A minibinder against a DUF6907 domain-containing protein

The binder covered a largely acidic surface of a DUF6907 domain-containing protein from Nocardioides simplex, running from a short helical region across several strands to glycine-rich loops. Structures and changes in binding were all computed, and none was measured.

Target sequence: MSTDNKWLPTYCPDWCDGGHAEALADSGDWSDAQEHVGGGPGGHLELLLNPIDKRVMRPGGAGWDLDIRQRPMKGSGFLDEATVNLCVSDHGRSRLELHLTSGEARVLARQLAAMADRIDL

Starting sequence of the 76-residue binder: VSKRELIFRRLKNRFRKQFGLSSPEMLVLLDYGYRGDERRLRASARYYGMSDSDYAKLLAFLEKKRDAIREYYRLQ

Structure prediction before any mutation:
């Protein structure tokens, strides 16, 4: 039974970056190596400001990243639902990790854009 | 997807799993590591909240991924 969890993917979704053997070599963790990851964009969050004192700017202190991940379900090898993942870190600490279905990601993206438009009008 | 972008995505995934830093933070550390600027590398790592133990792991990571990092910067 435990030996059934020692395998590497033989195929990848089109968005997967591969690197499963490298992941195994890095971590020694078959679960880590079996995860499909498609890296996405990231960005700098330039302003960590108190709204009253905008002079406090900490370049390089915060960032966001997007990726796509999909794991095999435990015990079966069938893939679980893929997620869009948004991570925000501040001074090397994760402040937010969202694991969104594609539908949730689309809703959030539309609402973020709508709120930004309200500022720019 | 370009070869350079694929190298970056794979480095980012492994880096994030080990250190939990964002892409901008990772790029600062990769850049100082690639240049051999040990003073700024250490200062930046401390600024991002890395302990001395984390920093030792960072140095090990930079050495382990040296060929991938060199190729990333070569492909410019």
């Amino acid at each position: 039974m435990s030996t059934d969890n020692k395998w590497l993917p033989t195929y990848c979704p089109d968005w997967c970056d591969g690197g499963h053997a490298e992941a195994l070599a890095d971590s020694g963790d078959w679960s880590d190596a079996q995860e499909h990851v498609g890296g996405g964009p990231g960005g700098h969050l330039e302003l960590l400001l108190n709204p009253i004192d905008k002079r406090v700017m900490r370049p390089g202190g915060a960032g966001w990243d997007l990726d796509i991940r999909q794991r095999p379900m435990k015990g079966s090898g069938f893939l679980d639902e893929a997620t869009v993942n948004l991570c925000v870190s501040d001074h090397g600490r994760s402040r937010l990790e969202l694991h969104l279905t594609s539908g949730e990601a689309r809703v959030l993206a539309r609402q973020l854009a709508a709120m930004a438009d309200r500022i720019d009008l | 997807v370009s070869k350079r972008e694929l190298i970056f995505r794979r480095l980012k995934n492994r880096f994030r799993k080990q250190f939990g830093l964002s892409s901008p933070e990772m790029l600062v550390l990769l850049d100082y590591g690639y240049r051999g600027d040990e003073r700024r590398l250490r200062a930046s790592a401390r600024y991002y909240g890395m302990s001395d133990s984390d920093y030792a792991k960072l140095l090990a990571f930079l050495e382990k991924k040296r060929d991938a990092i060199r190729e990333y910067y070569r492909l410019q």

Each variant carried replacements in the binder and was compared with its parent, the best design up to that point.

The first variant was K12H/N13D/L21A/Y47F. K12 had bonded to target G40 and D65, N13 to R69, while L21 lay against G92 and Y47 against H91. Predicted binding deteriorated. D13 formed a salt bridge with target R69 and A21 a backbone hydrogen bond with G92, but H12 merely rested on D65, and F47 shifted to G60. The lost lysine bonds may have outweighed the gains.

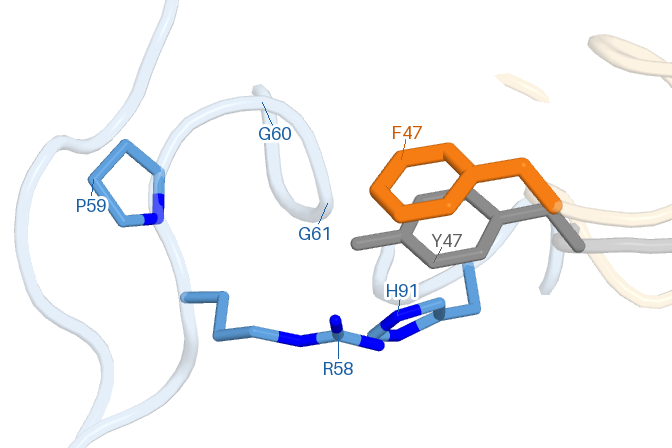
Y47F near target G60 and H91, with the old side chain gray, the new one orange and target residues blue. Dashes in these pictures mark polar contacts in a single prediction; the discussion ignores those that don't recur across predictions.

In R10V/N13D/R14I/K64E, R10 had bonded to the backbone of target D17 and N13 to R69, while R14 paired with D26 and D32, and K64 with D26. This was probably a far worse binder. It could not be placed reliably on the target, plausibly because positive charges facing an acidic patch had been removed or reversed.

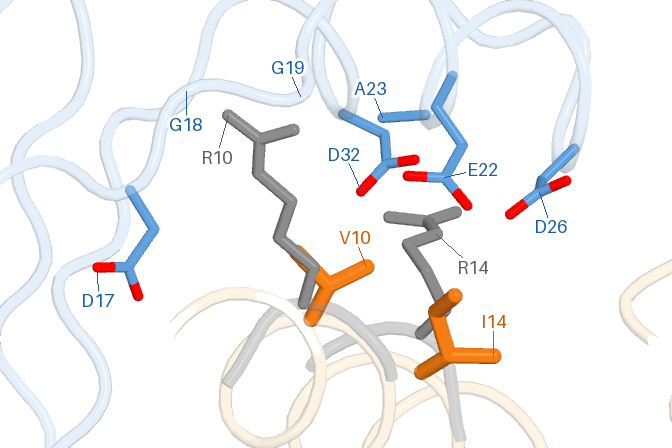
R10V and R14I, overlaid on the parent's pose, near target D17, D26 and D32.

K17R/Y47E changed a lysine paired with target D32 and E35 and the tyrosine beside H91. The prediction was equivalent to the parent's. R17 kept the bridge to D32 but not E35, while E47 bonded to target R58 and H91, so gains and losses may have balanced.

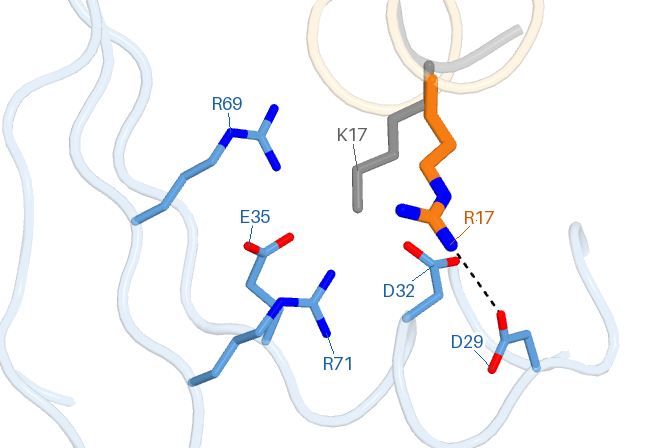
K17R near target D32, E35 and R71.

K3E/R39A altered residues in the binder's first and third helices, neither in steady contact with the target. This form was predicted to perform better and became the parent. The new residues also stayed clear of the target, so contacts did not explain the gain. An effect on the binder's own fold or charge balance was possible.

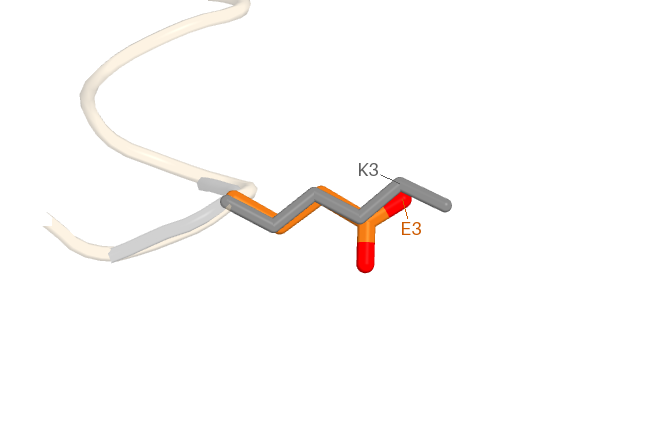
K3E, with no target residue close enough to be drawn.

K12H/R14Q/S23E/R35Y combined changes at K12 and R14, both paired with target aspartates, with changes at S23, hydrogen-bonded to target D65, and R35, outside the interface. Modelled binding deteriorated sharply. No dependable bound arrangement emerged. Losing basic residues while putting a carboxylate beside D65 probably spoiled the charge match.

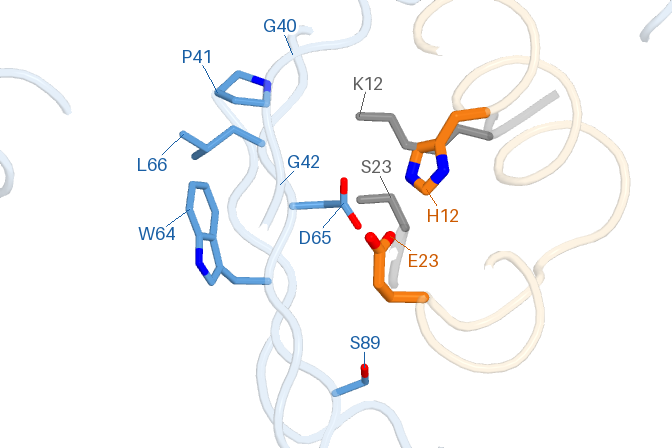
S23E and K12H, overlaid on the parent's pose, near target G40, G42 and D65.

In R9A/E25D, R9 had formed a salt bridge with target D17 and bonded to the backbone of G39, while E25 bonded to S89 and G92. The result was probably a worse binder. A9 only grazed its former partners, and D25 only grazed H91. Both side chains seemed too short for the old bonds, though their costs could not be separated.

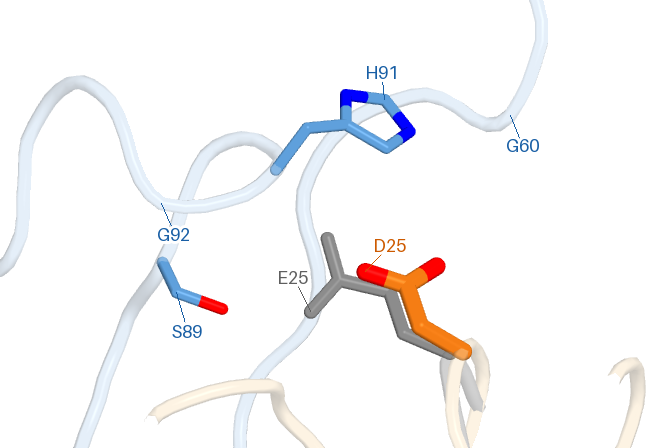
E25D near target S89, H91 and G92.

R10H/R14H/L21A/Y47A replaced the arginines facing target D17, D26 and D32, the leucine on G92 and the tyrosine, which in this parent lay against R58. It was ranked far below the parent in predicted binding. Its position on the target was uncertain. Histidine, shorter and mostly uncharged, was presumably a poor substitute for arginine here.

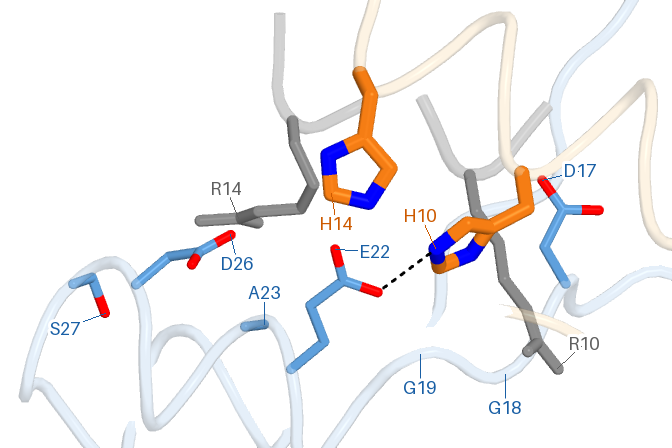
R10H and R14H near target D17, G19 and D26.

Next came R10Q/G20I/E25N/K65Y. R10 had held the backbone of target D17, G20 had no steady partner, E25 bonded to S89 and G92, and K65 paired with E22 and D26. This form was expected to perform worse than the parent. I20 settled against target G92 through S94, but Q10 and N25 made only glancing contact, Y65 offered just a hydrogen bond to D26, and R14 lost D32. New nonpolar contact apparently could not repay the polar losses.

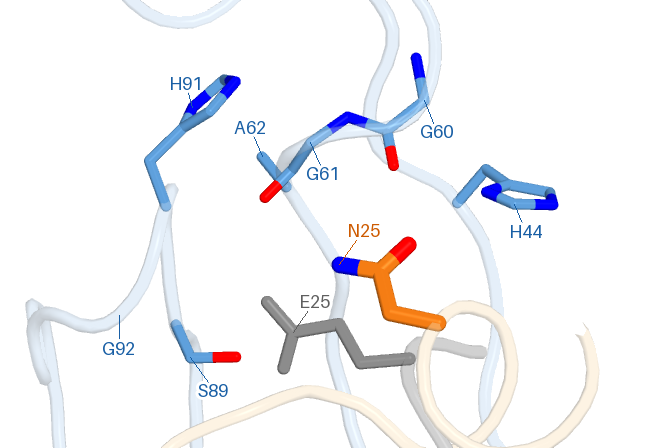
E25N near target H44, G60, S89 and G92.

R14Q/L21Y/Y32W/Y48Q changed the arginine bridging target D26 and D32, the leucine on G92, and tyrosines that brushed V56 and the H91 loop, respectively. Computed binding fell steeply. Y21 lay against target H91 and G92, but W32 and Q48 contributed little, Q14 scarcely reached D26, and K17 lost E35. The missing charge at position 14 was a likely cause.

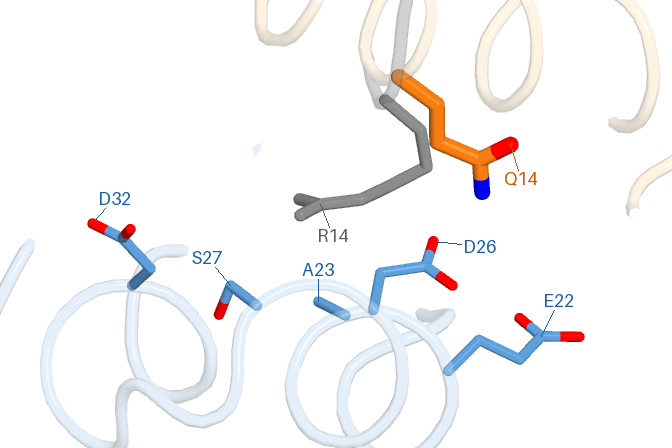
R14Q near target A23, D26 and D32.

E25A/Y48S shortened the glutamate bonded to target S89 and G92 and the tyrosine that skimmed H91 and G92. This was probably a neutral change for binding. A25 rested on G92, while S48 hydrogen-bonded to the backbone of target H91 and, through its own backbone, to R93. Either the glutamate's bonds mattered little or the serine made up for them.

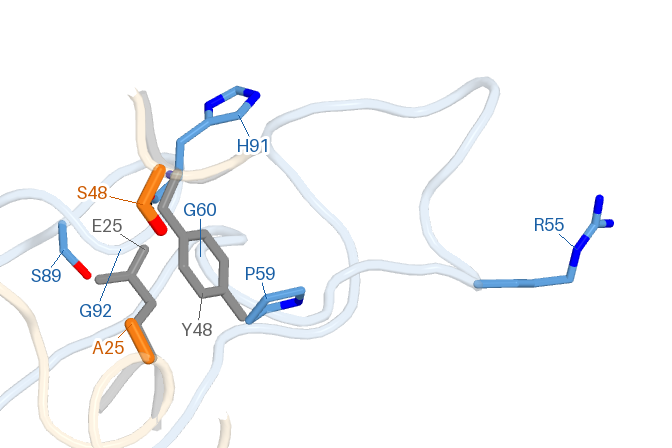
E25A and Y48S near target S89, H91 and G92.

In P24L/G49D, the proline had rested on target H44 and the glycine had no steady contact. Predicted binding matched the parent's. L24 covered target G43 and H44, and D49 paired with R93, but binder S22 and E25 lost their hydrogen bonds to S89, perhaps cancelling the benefit.

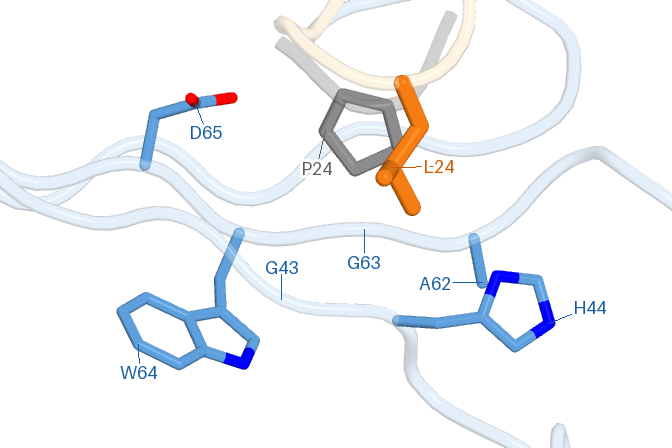
P24L near target G43 and H44.

S23D/V28Y/R35D/R40F replaced the serine bonded to target D65 and three residues without steady contacts. The model had this form performing worse than the parent. Y28 reached target G60, and D35 and F40 stayed out of contact. D23 lost the hydrogen bonds and set its negative charge beside D65, making repulsion the likeliest explanation.

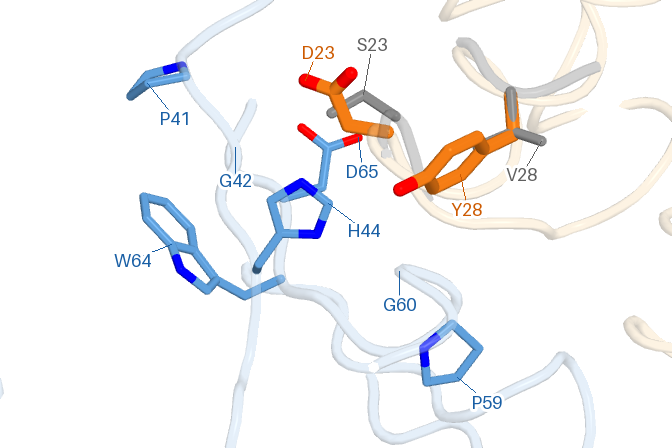
S23D and V28Y near target G42, G60 and D65.

In L6K/K17H/S23K/E25T, L6 had lain against target D17, K17 paired with D32 and E35, S23 bonded to D65, and E25 to S89 and G92. Predicted binding deteriorated greatly. K6 left the interface, H17 touched D32 without a salt bridge, and K23 and T25 made only faint contact. Lysine did not pair with D65, suggesting that position 23 depended on serine's size and hydrogen-bonding geometry.

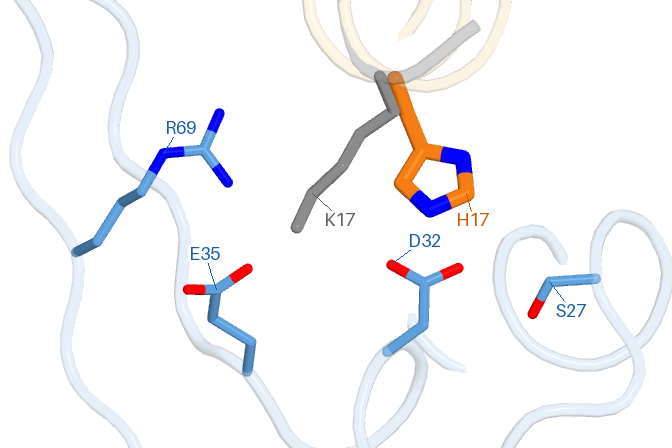
K17H near target D32 and E35.

R10N/L21M changed the arginine lying along target D17 and G19 and the leucine on G92. It was probably a poorer binder. M21 preserved the contact with G92, whereas N10 lost the backbone hydrogen bond and hardly met the target. That pointed to arginine's reach, consistent with the earlier replacements at position 10.

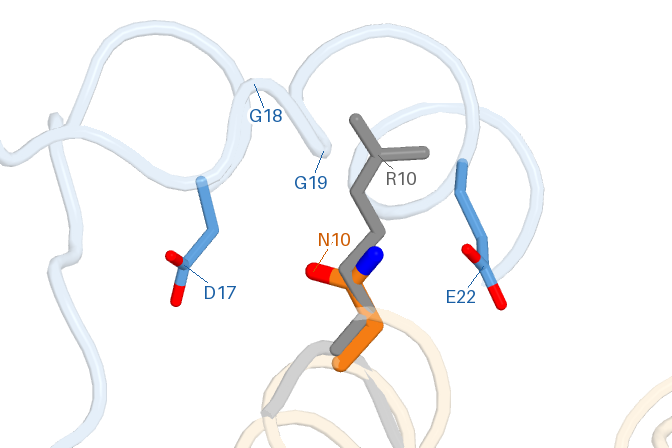
R10N near target D17, G19 and E22.

N13G/R14L/L21D/E25I replaced N13, in contact with target V37 and R69, R14, paired with D26 and D32, and L21 and E25, both beside G92. The predicted outcome was far worse than the parent's. No trustworthy complex was obtained. Polar bonds were forfeited at several sites, and glycine may also have loosened the first helix.

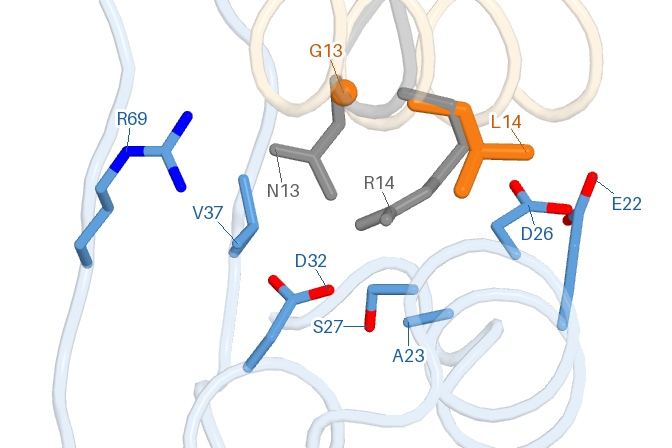
R14L and N13G, overlaid on the parent's pose, near target D26, D32, V37 and R69.

In R14L/R16I/D31E/S44D, R14 had bridged target D26 and D32, R16 lay on C87 near the like charge of R69, and the other two had no steady partners. This form was predicted to perform far worse. L14 touched target D26 and I16 touched D65, while E31 and D44 stayed clear. Hydrocarbon side chains against carboxylates presumably gave little in return for the lost charges.

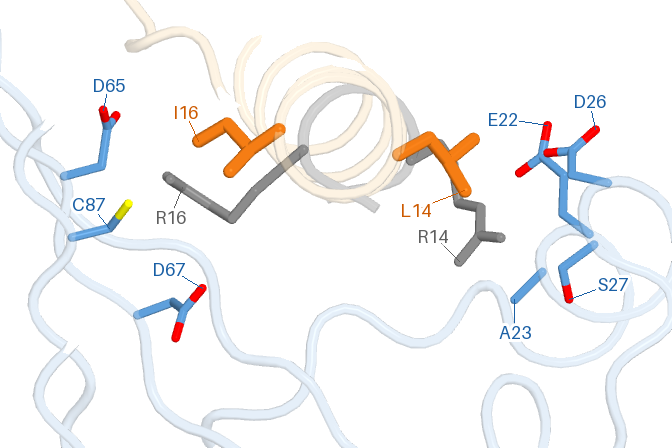
R14L and R16I near target D26, D65 and C87.

P24E/K64F changed the proline on target H44 and the lysine paired with D26. Modelled binding dropped severely. The binder found no reliable placement. Position 24 had accepted leucine, which cast suspicion on the lost lysine, although a glutamate near target D65 could also have been harmful.

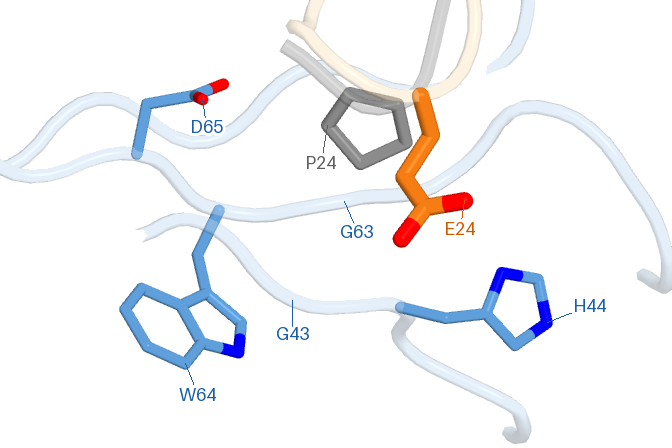
P24E near target H44 and D65.

R9M/R14P removed the arginine bound to target D17 and G39 and the one bound to D26 and D32. This was probably a much weaker binder. Its bound position remained unresolved. Neither new residue could form a salt bridge, and proline probably disrupted the first helix as well.

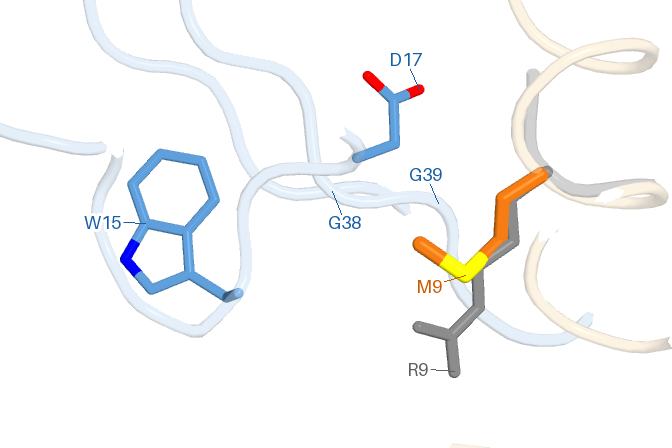
R9M near target D17 and G39.

In L21M/P24H/Y48S/D54E, L21 had rested on target G92 and P24 on H44, Y48 skimmed H91 and G92, and D54 had no steady partner. Predicted binding improved on the parent's, and the variant was kept. M21 stayed on G92 and H24 only brushed H44, but S48 bonded to target H91 and R93, and the longer E54 formed a salt bridge with R93. Binder G20 and S22 gained backbone bonds to target S94 and G92, while the bonds to S89 and the bridge from K12 to D65 were lost. A closer fit around the G92 loop probably explained the gain, though no single replacement could be credited.

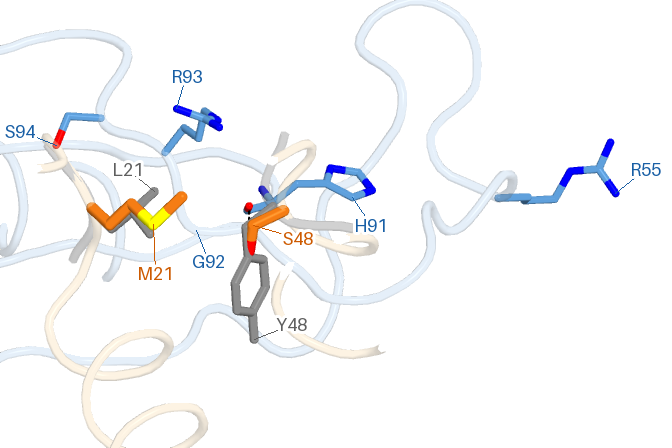
Y48S and L21M near target H91, G92 and R93.

This design, carrying K3E/L21M/P24H/R39A/Y48S/D54E, was the best overall. It was predicted to bind far better than the starting design, and its interface was modelled with confidence.

Final sequence: VSERELIFRRLKNRFRKQFGMSSHEMLVLLDYGYRGDEARLRASARYSGMSDSEYAKLLAFLEKKRDAIREYYRLQ

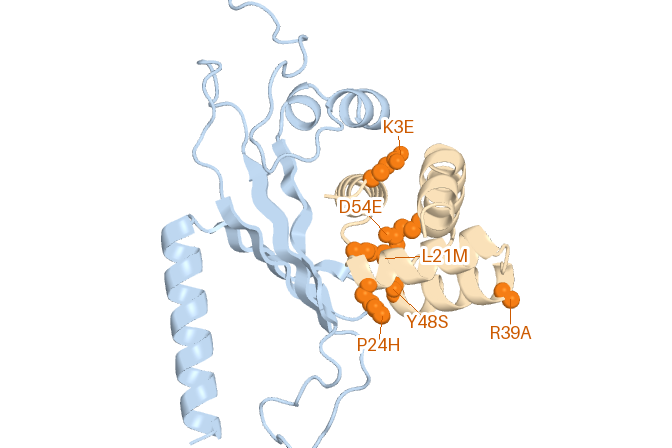
The final complex, with the target pale blue, the binder pale orange and side chains that differ from the start as orange spheres.

For this target, the predictions favored long, basic side chains along the binder's first helix: R9 and R10 at target D17, R14 between D26 and D32, and lysine or arginine at position 17 beside D32. In the final model, R16 also paired with target D67 and E97, and K64 and K65 met the acidic patch at D26. Every variant lacking R14 fared far worse, although it was never replaced alone.

Elsewhere the predictions favored a small hydrogen-bonding serine at position 23 against target D65, and leucine or methionine at 21 against G92. Serine at 48 and glutamate at 54 together suited target H91 and R93, while positions 24, 25 and 47 allowed some variation. The changes to avoid, on the same computed evidence, were shortening or neutralizing the interface arginines, placing acidic side chains beside target D26 or D65, and trading salt bridges for nonpolar contact.